Designing a minibinder against an Rpn family nuclease

The target is an Rpn family recombination-promoting nuclease/putative transposase from Cyanophyceae.

Target sequence: MAKRADIGSKRLISLAPNAWVQWVTGNPQVRASQLLDAEFQWISRESDVIVKASSPEHSEFLILNELQLRYDQNMPQRMRNYVALAEEKYNLSANPVLINILPPPGTVTIENCYDKEFMGLKARQDYRVINLWEVEAELVLEQPLPPLFPFVPILKGGGSESKLRSAVQALRADQTLNQLEPLLEVV

Starting binder: SEEEKKKMEEEYDKEAEKALEEYIKLAEKILKDKDLDKEDKKIAKQIKNIFKIISKLMKEFIKENQ

Predicted starting complex, target first:
Amino acid sequence: MAKRADIGSKRLISLAPNAWVQWVTGNPQVRASQLLDAEFQWISRESDVIVKASSPEHSEFLILNELQLRYDQNMPQRMRNYVALAEEKYNLSANPVLINILPPPGTVTIENCYDKEFMGLKARQDYRVINLWEVEAELVLEQPLPPLFPFVPILKGGGSESKLRSAVQALRADQTLNQLEPLLEVV
Amino acid sequence: SEEEKKKMEEEYDKEAEKALEEYIKLAEKILKDKDLDKEDKKIAKQIKNIFKIISKLMKEFIKENQ
């Protein structure tokens, strides 16, 4: 039975696609061109968002975005599967990114790769991990990065009344505000 | 062990619920400011609703794993 575990990630990313892809890749020259279908024949997850992008070094590639409310120990296997399926479907290289929203208990280790060896055969899949509680709220507000403005309270240094008031003002000043309200409730 | 795994998952759920409730209360505190204009009040309500939705999704996840 399909689960609706995401928070409307496709609509969130659509608010500022170029700002988003530049943020997750750490490269201000990356440009988003198209949000692609992430439906696969035997796997469909609403939290997966594929963005086709380009940069001066790579004319076309995929950014695979996986937003998770909390860390799942099966994520290395899941990220490997997503890359393989997306690259097969679109015949383009993928840059896989895992974005964790809620912090785990302090003893949990968050993996950033799939790394297995079986019968002398190796499989490795690296991916970028972004933990929202490690993202500086001040930098999000100053950059600006509008898709993260509503999440300021969970960002690093964002859990104060003064920071939430700053996020309100940033959203007021950003013309994407009118697109915000149905975004997370519909999904 | 399976018992240790279940205990860790329960700690996850408890800590997440507490954090989300704190963020909702923070937004509610701002909404009580009578000098907050109508547009800022609308935005603060939207931020509160985002955390309420996250809390609802978290609670649905806990139910499904019982």

All structures and binding effects described here are predicted by computation, not measured in a laboratory.

1. In which direction is Y12H/D40E/K42Y predicted to shift affinity for the target? Result: Upward, and this mutant becomes the parent. In binder helix 1, H12 gives up the tyrosine's contact with target R70 but hydrogen-bonds to the backbone of target P103, beside P104 and P105. In helix 2, Y42 reaches target L180, where lysine had no steady partner, while E40 loses the aspartate's polar bonds to target Q169 and R172. The new backbone bonds may help, but no edit is isolated.

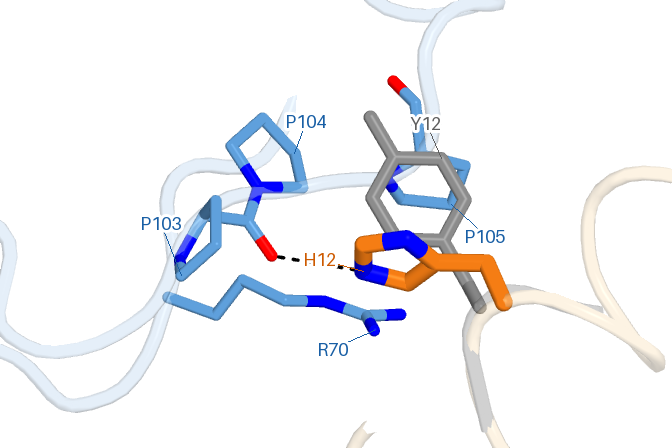
Y12H with target R70, P103, P104 and P105, showing the old side chain in gray (laid onto the new pose), the new one in orange and target residues in blue. Here and below, any dashes link polar atoms that lie close in one sampled model; the description keeps to bonds found in a majority of the models.

2. Classify predicted binding with L26V/I53W/E60V as increased, decreased or unchanged. Result: Greatly decreased. In the parent, L26 of helix 1 rests against target S160 and E161, while I53 and E60 of helix 2 only graze the target. The mutant has no reliably modelled complex, so contacts cannot identify the cause.

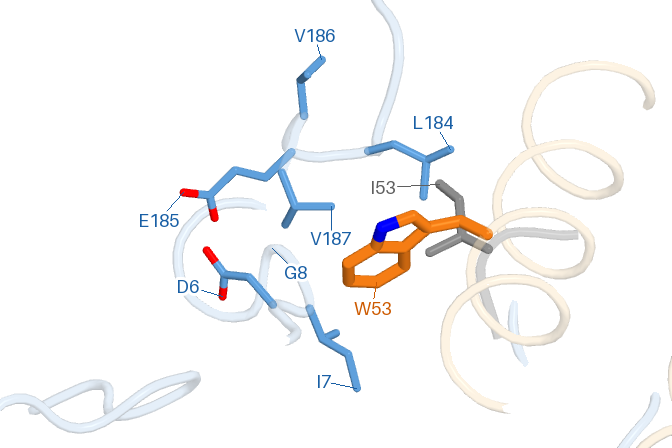
I53W with target D6 to G8 and L184 to V187.

3. Is binding predicted to be lost with E9Q/L26Y? Result: Yes, it declines sharply. In the parent's helix 1, E9 hydrogen-bonds to target T107 and L26 meets target S160 and E161. A bulky tyrosine might crowd that loop, but without a trustworthy bound structure this is conjecture.

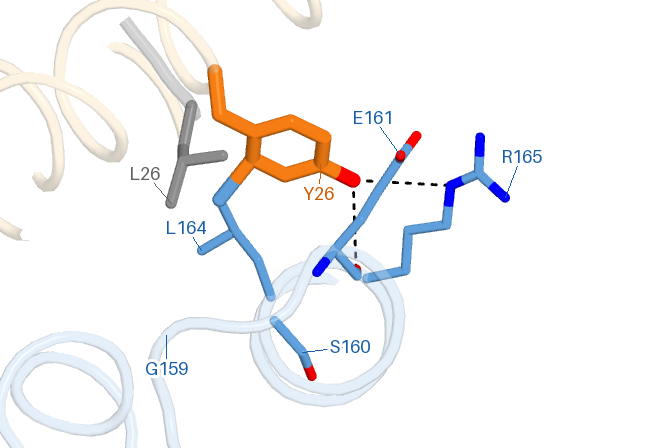
L26Y with target G159, S160, E161, L164 and R165.

4. Is M58N predicted to bind better than, worse than or the same as the parent? Result: Better, and the edit is kept. The methionine in helix 2 lay against target L69 and R70. Asparagine hydrogen-bonds to R70 and touches target L102, which binder I54 now also reaches. A short polar side chain seems to suit this arginine better than a long nonpolar one.

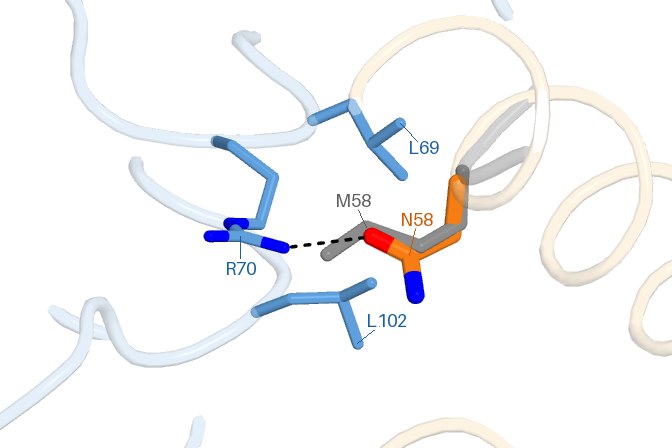
M58N with target L69, R70 and L102.

5. Predict the direction in which F61M shifts affinity. Result: Downward; affinity likely drops steeply. Late in helix 2, methionine keeps the phenylalanine's contact with target R70 and adds L69, but binder I54 leaves target L102 and binder K5 leaves target T107. A flat aromatic ring may support the arginine in a way that a flexible chain cannot.

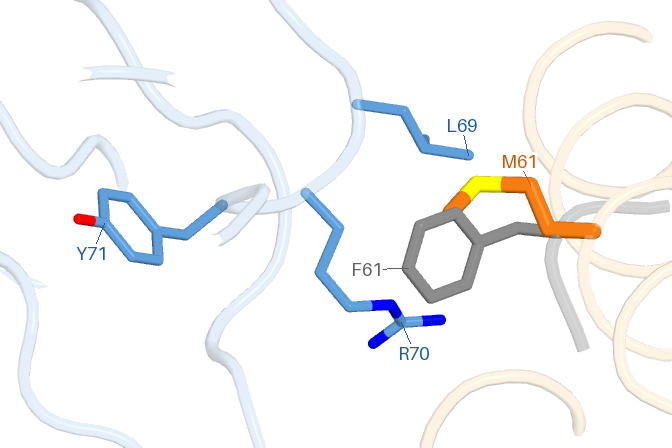
F61M with target L69, R70 and Y71.

6. Does I30V/F51M/I53K increase, decrease or preserve predicted binding? Result: It increases it, giving a new parent. V30 in helix 1 retains target L164 and R165 but lets go of E161. In helix 2, M51 retains target P153 and I154 but loses F151, and K53 touches target V187 as isoleucine did. Binder Y23 gains target G159, and binder I47 gains target P153. Slimmer side chains may let their neighbors settle closer, though the edits are not tested separately.

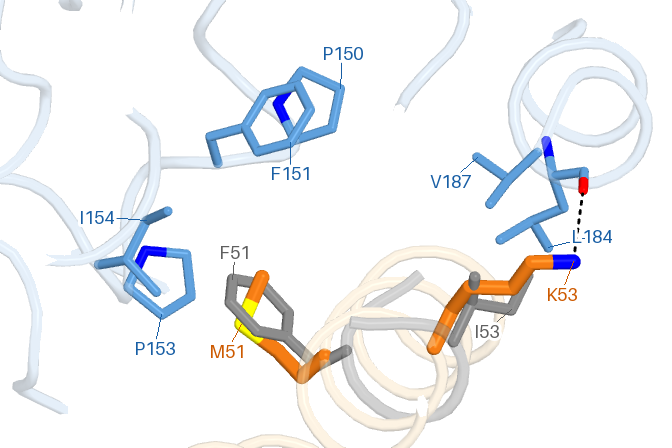
F51M and I53K with target P150, F151, P153, I154, L184 and V187.

7. Is binding expected to weaken with L26S/F61E? Result: Yes, severely. S26 in helix 1 loses target S160 and E161 and only brushes L164. E61 in helix 2 forms a salt bridge with target R70, yet the pair still fares badly. Either edit could be responsible, and the result agrees with mutant 5 in suggesting that the F61 ring matters.

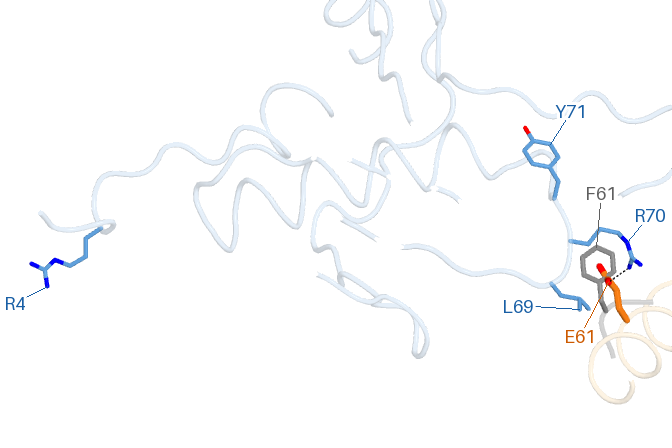
F61E with target R4, L69, R70 and Y71.

8. Compared with the parent, is D13E/L57V a better, worse or equal binder in the predictions? Result: Much worse. E13 in helix 1 loses the aspartate's salt bridge to target R70 despite carrying the same charge. V57 in helix 2 keeps target L69 but no longer reaches A5 or I7. Side-chain length may matter at both sites, although their effects cannot be separated.

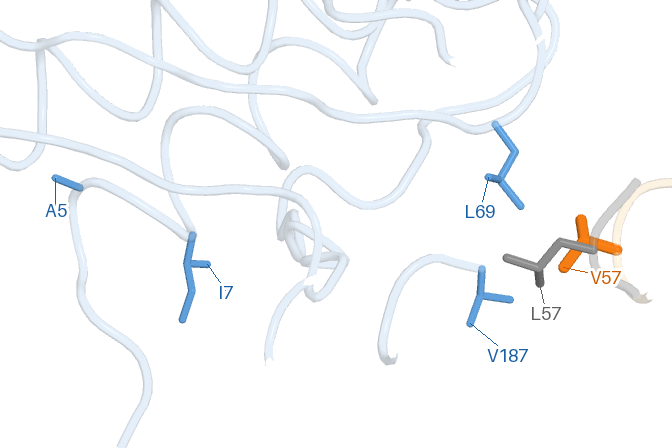
L57V with target A5, I7, L69 and V187.

9. Which way does E64W move predicted affinity? Result: Neither way appreciably, so the parent stays. Near the end of helix 2, glutamate forms a salt bridge with target R4, whereas tryptophan finds no lasting partner. This peripheral charge pair appears dispensable.

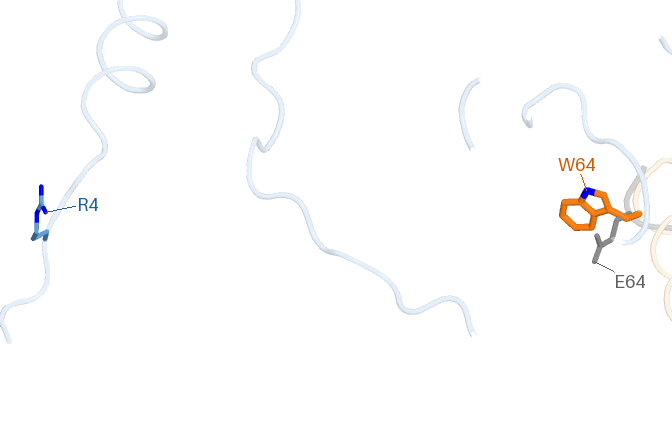
E64W with target R4.

10. Classify the computed effect of M8F/L36V/E40Q on binding. Result: Strongly decreased. F8 in helix 1 extends the methionine's contact with target T107 to P105 and G106, while binder K5 and E9 lose their links to T107. V36 in the loop grazes target R165 as leucine did. Q40 in helix 2 keeps target V168 and R172 but lacks the negative charge. Crowding by the ring or loss of that charge could each contribute.

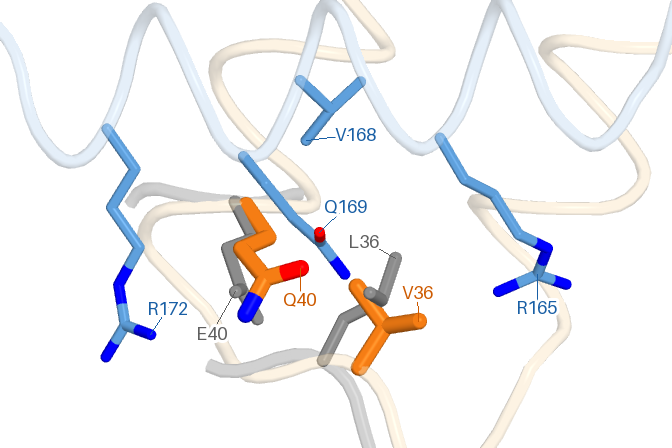
E40Q and L36V with target R165, V168, Q169 and R172.

11. Do the predictions show binding lost with I54P? Result: Yes, it falls drastically, and no dependable complex emerges. The parent's I54 sits against hydrophobic target L102 and F151. Proline lacks a backbone amide hydrogen, so it probably distorts helix 2 as well as removing that packing.

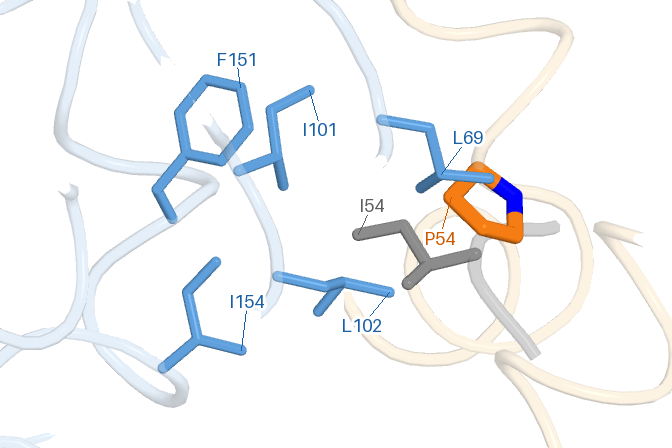
I54P with target L69, I101, L102, F151 and I154.

12. Is E9S modelled as better than, worse than or the same as the parent? Result: About the same, and it is not kept. Serine in helix 1 loses the hydrogen bond to target T107 and most of the contact with P105. These seem to contribute little, which makes L26Y the likelier cause of the decline in mutant 3.

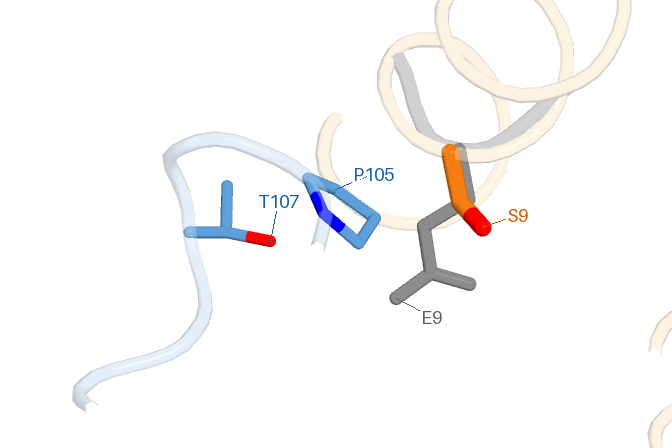
E9S with target P105 and T107.

13. In which direction is I43G/Q46L expected to shift affinity? Result: Upward, and both helix 2 edits are carried forward. Glutamine touched target L180, whereas L46 fits among target P150, L171, L180 and L184. G43 gives up most of the isoleucine's contact with target V168, L171 and R172, but binder I47 gains target A167 and L171, and binder Y42 gains L177. Leucine plausibly suits this hydrophobic patch and glycine may make room, though neither is tested alone.

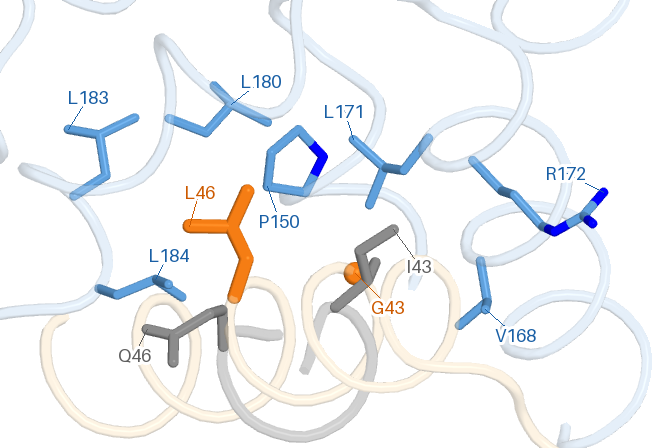
Q46L and I43G with target P150, V168, L171, R172, L180, L183 and L184.

14. Is predicted binding increased, decreased or unchanged with L26I? Result: Essentially unchanged, so leucine stays. Isoleucine in helix 1 keeps target E161 and trades S160 for L164. Mutants carrying valine, tyrosine or serine here all fared badly, suggesting a preference for a leucine-sized nonpolar side chain, although each of those had other edits too.

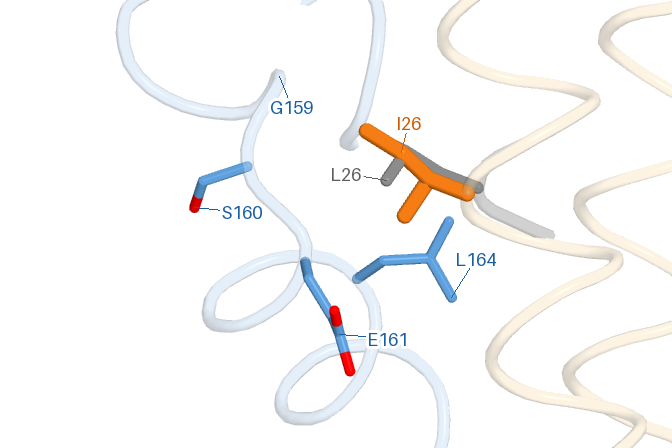
L26I with target G159, S160, E161 and L164.

15. Does V30G cost binding in the predictions? Result: Yes, heavily, leaving no credible bound structure. Valine near the end of helix 1 rests on target L164 and R165. Both isoleucine and valine are accommodated here, but glycine offers nothing to pack with and may also loosen the helix.

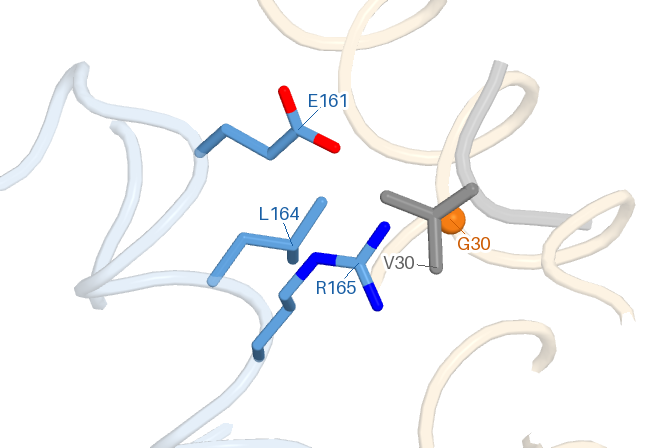
V30G with target E161, L164 and R165.

16. Is D37N expected to bind better, worse or the same? Result: About the same, and the parent is retained. Asparagine in the binder's loop loses the salt bridge to target R172, but binder E40 forms one instead. The neighboring acid may be compensating.

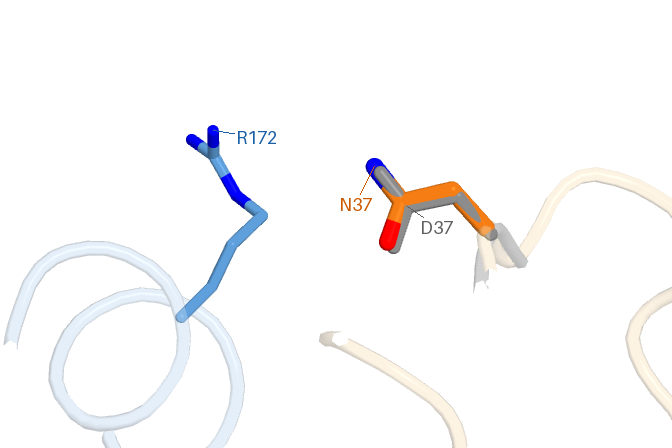
D37N with target R172.

17. Predict which way L20Y/A44L moves affinity. Result: Downward; affinity likely drops a long way. Both original residues only skim the target. Y20 in helix 1 now presses on target L102, and L44 in helix 2 on target L164 and V168. However, binder Y23, L26 and K29 lose contacts with target I154, S160 and E161, respectively. The added bulk may push helix 1 out of place.

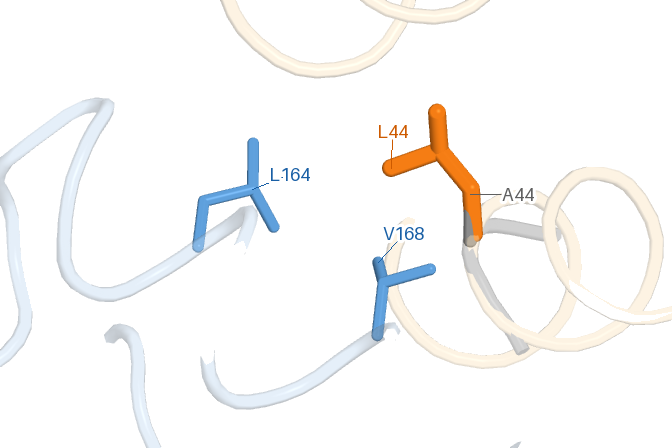
A44L with target L164 and V168.

18. Classify the predicted effect of D33M/E40D/I47M on binding. Result: Sharply decreased. In the parent, loop residue D33 forms a salt bridge with target R165. In helix 2, E40 hydrogen-bonds to target Q169, and I47 nestles among target P150, P153, L164, A167 and L171. The mutant cannot be placed with confidence, so the cause is unresolved, though the starting binder accommodates D40.

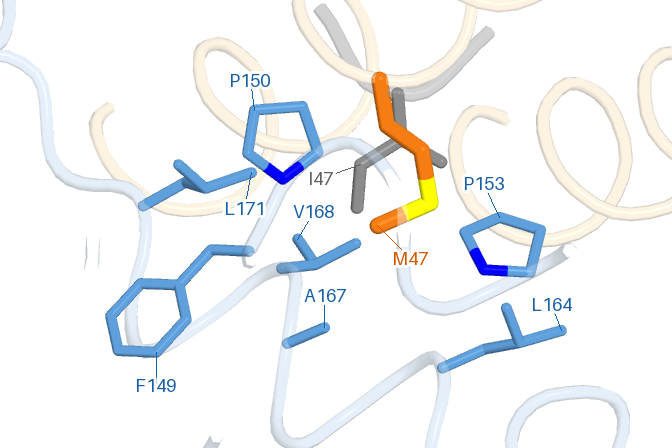
I47M with target F149, P150, P153, L164, A167, V168 and L171.

The best design is mutant 13, which carries Y12H/I30V/D40E/K42Y/I43G/Q46L/F51M/I53K/M58N. It is predicted to bind far better than the starting binder, with a confidently modelled interface.

Final binder: SEEEKKKMEEEHDKEAEKALEEYIKLAEKVLKDKDLDKEEKYGAKLIKNIMKKISKLNKEFIKENQ

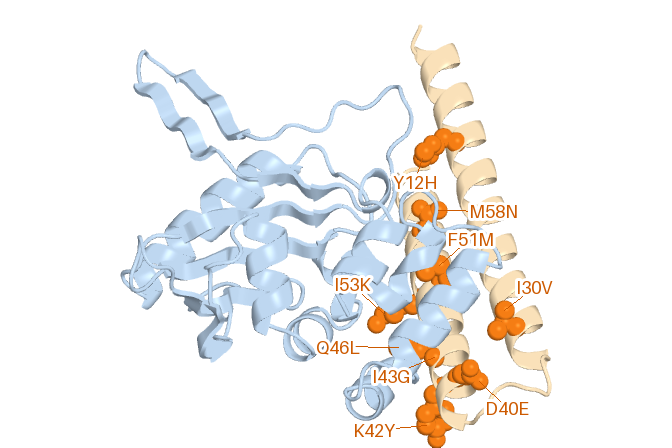
The final complex, with the target in pale blue, the binder in pale orange and side chains that differ from the start as orange spheres.

The predictions favor a hydrophobic face on helix 2. Binder L46, I47, I50 and M51 cover the target patch that includes P150, F151, P153, I154, L171 and L180, while I54 and L57 continue the packing to target L102, L69 and I7. From helix 1, Y23 joins this face, with leucine or isoleucine at 26 and a branched nonpolar residue at 30 near target E161 and L164.

Around target R70, the favored partners are binder D13 for a salt bridge, N58 for a hydrogen bond and F61 for aromatic packing. Binder H12 bonds to the backbone of the target's proline-rich loop, and K29, D33 and D37 supply opposite charges for target E161, R165 and R172. The polar bonds of binder E9, D37 and E64 each appear dispensable on their own.

The clearest changes to avoid in the binder are proline at 54, glycine at 30 and methionine in place of F61. With less certainty, the predictions also disfavor a much smaller or larger residue at 26, added bulk at 20 and 44 together, and lengthening D13 while shortening L57.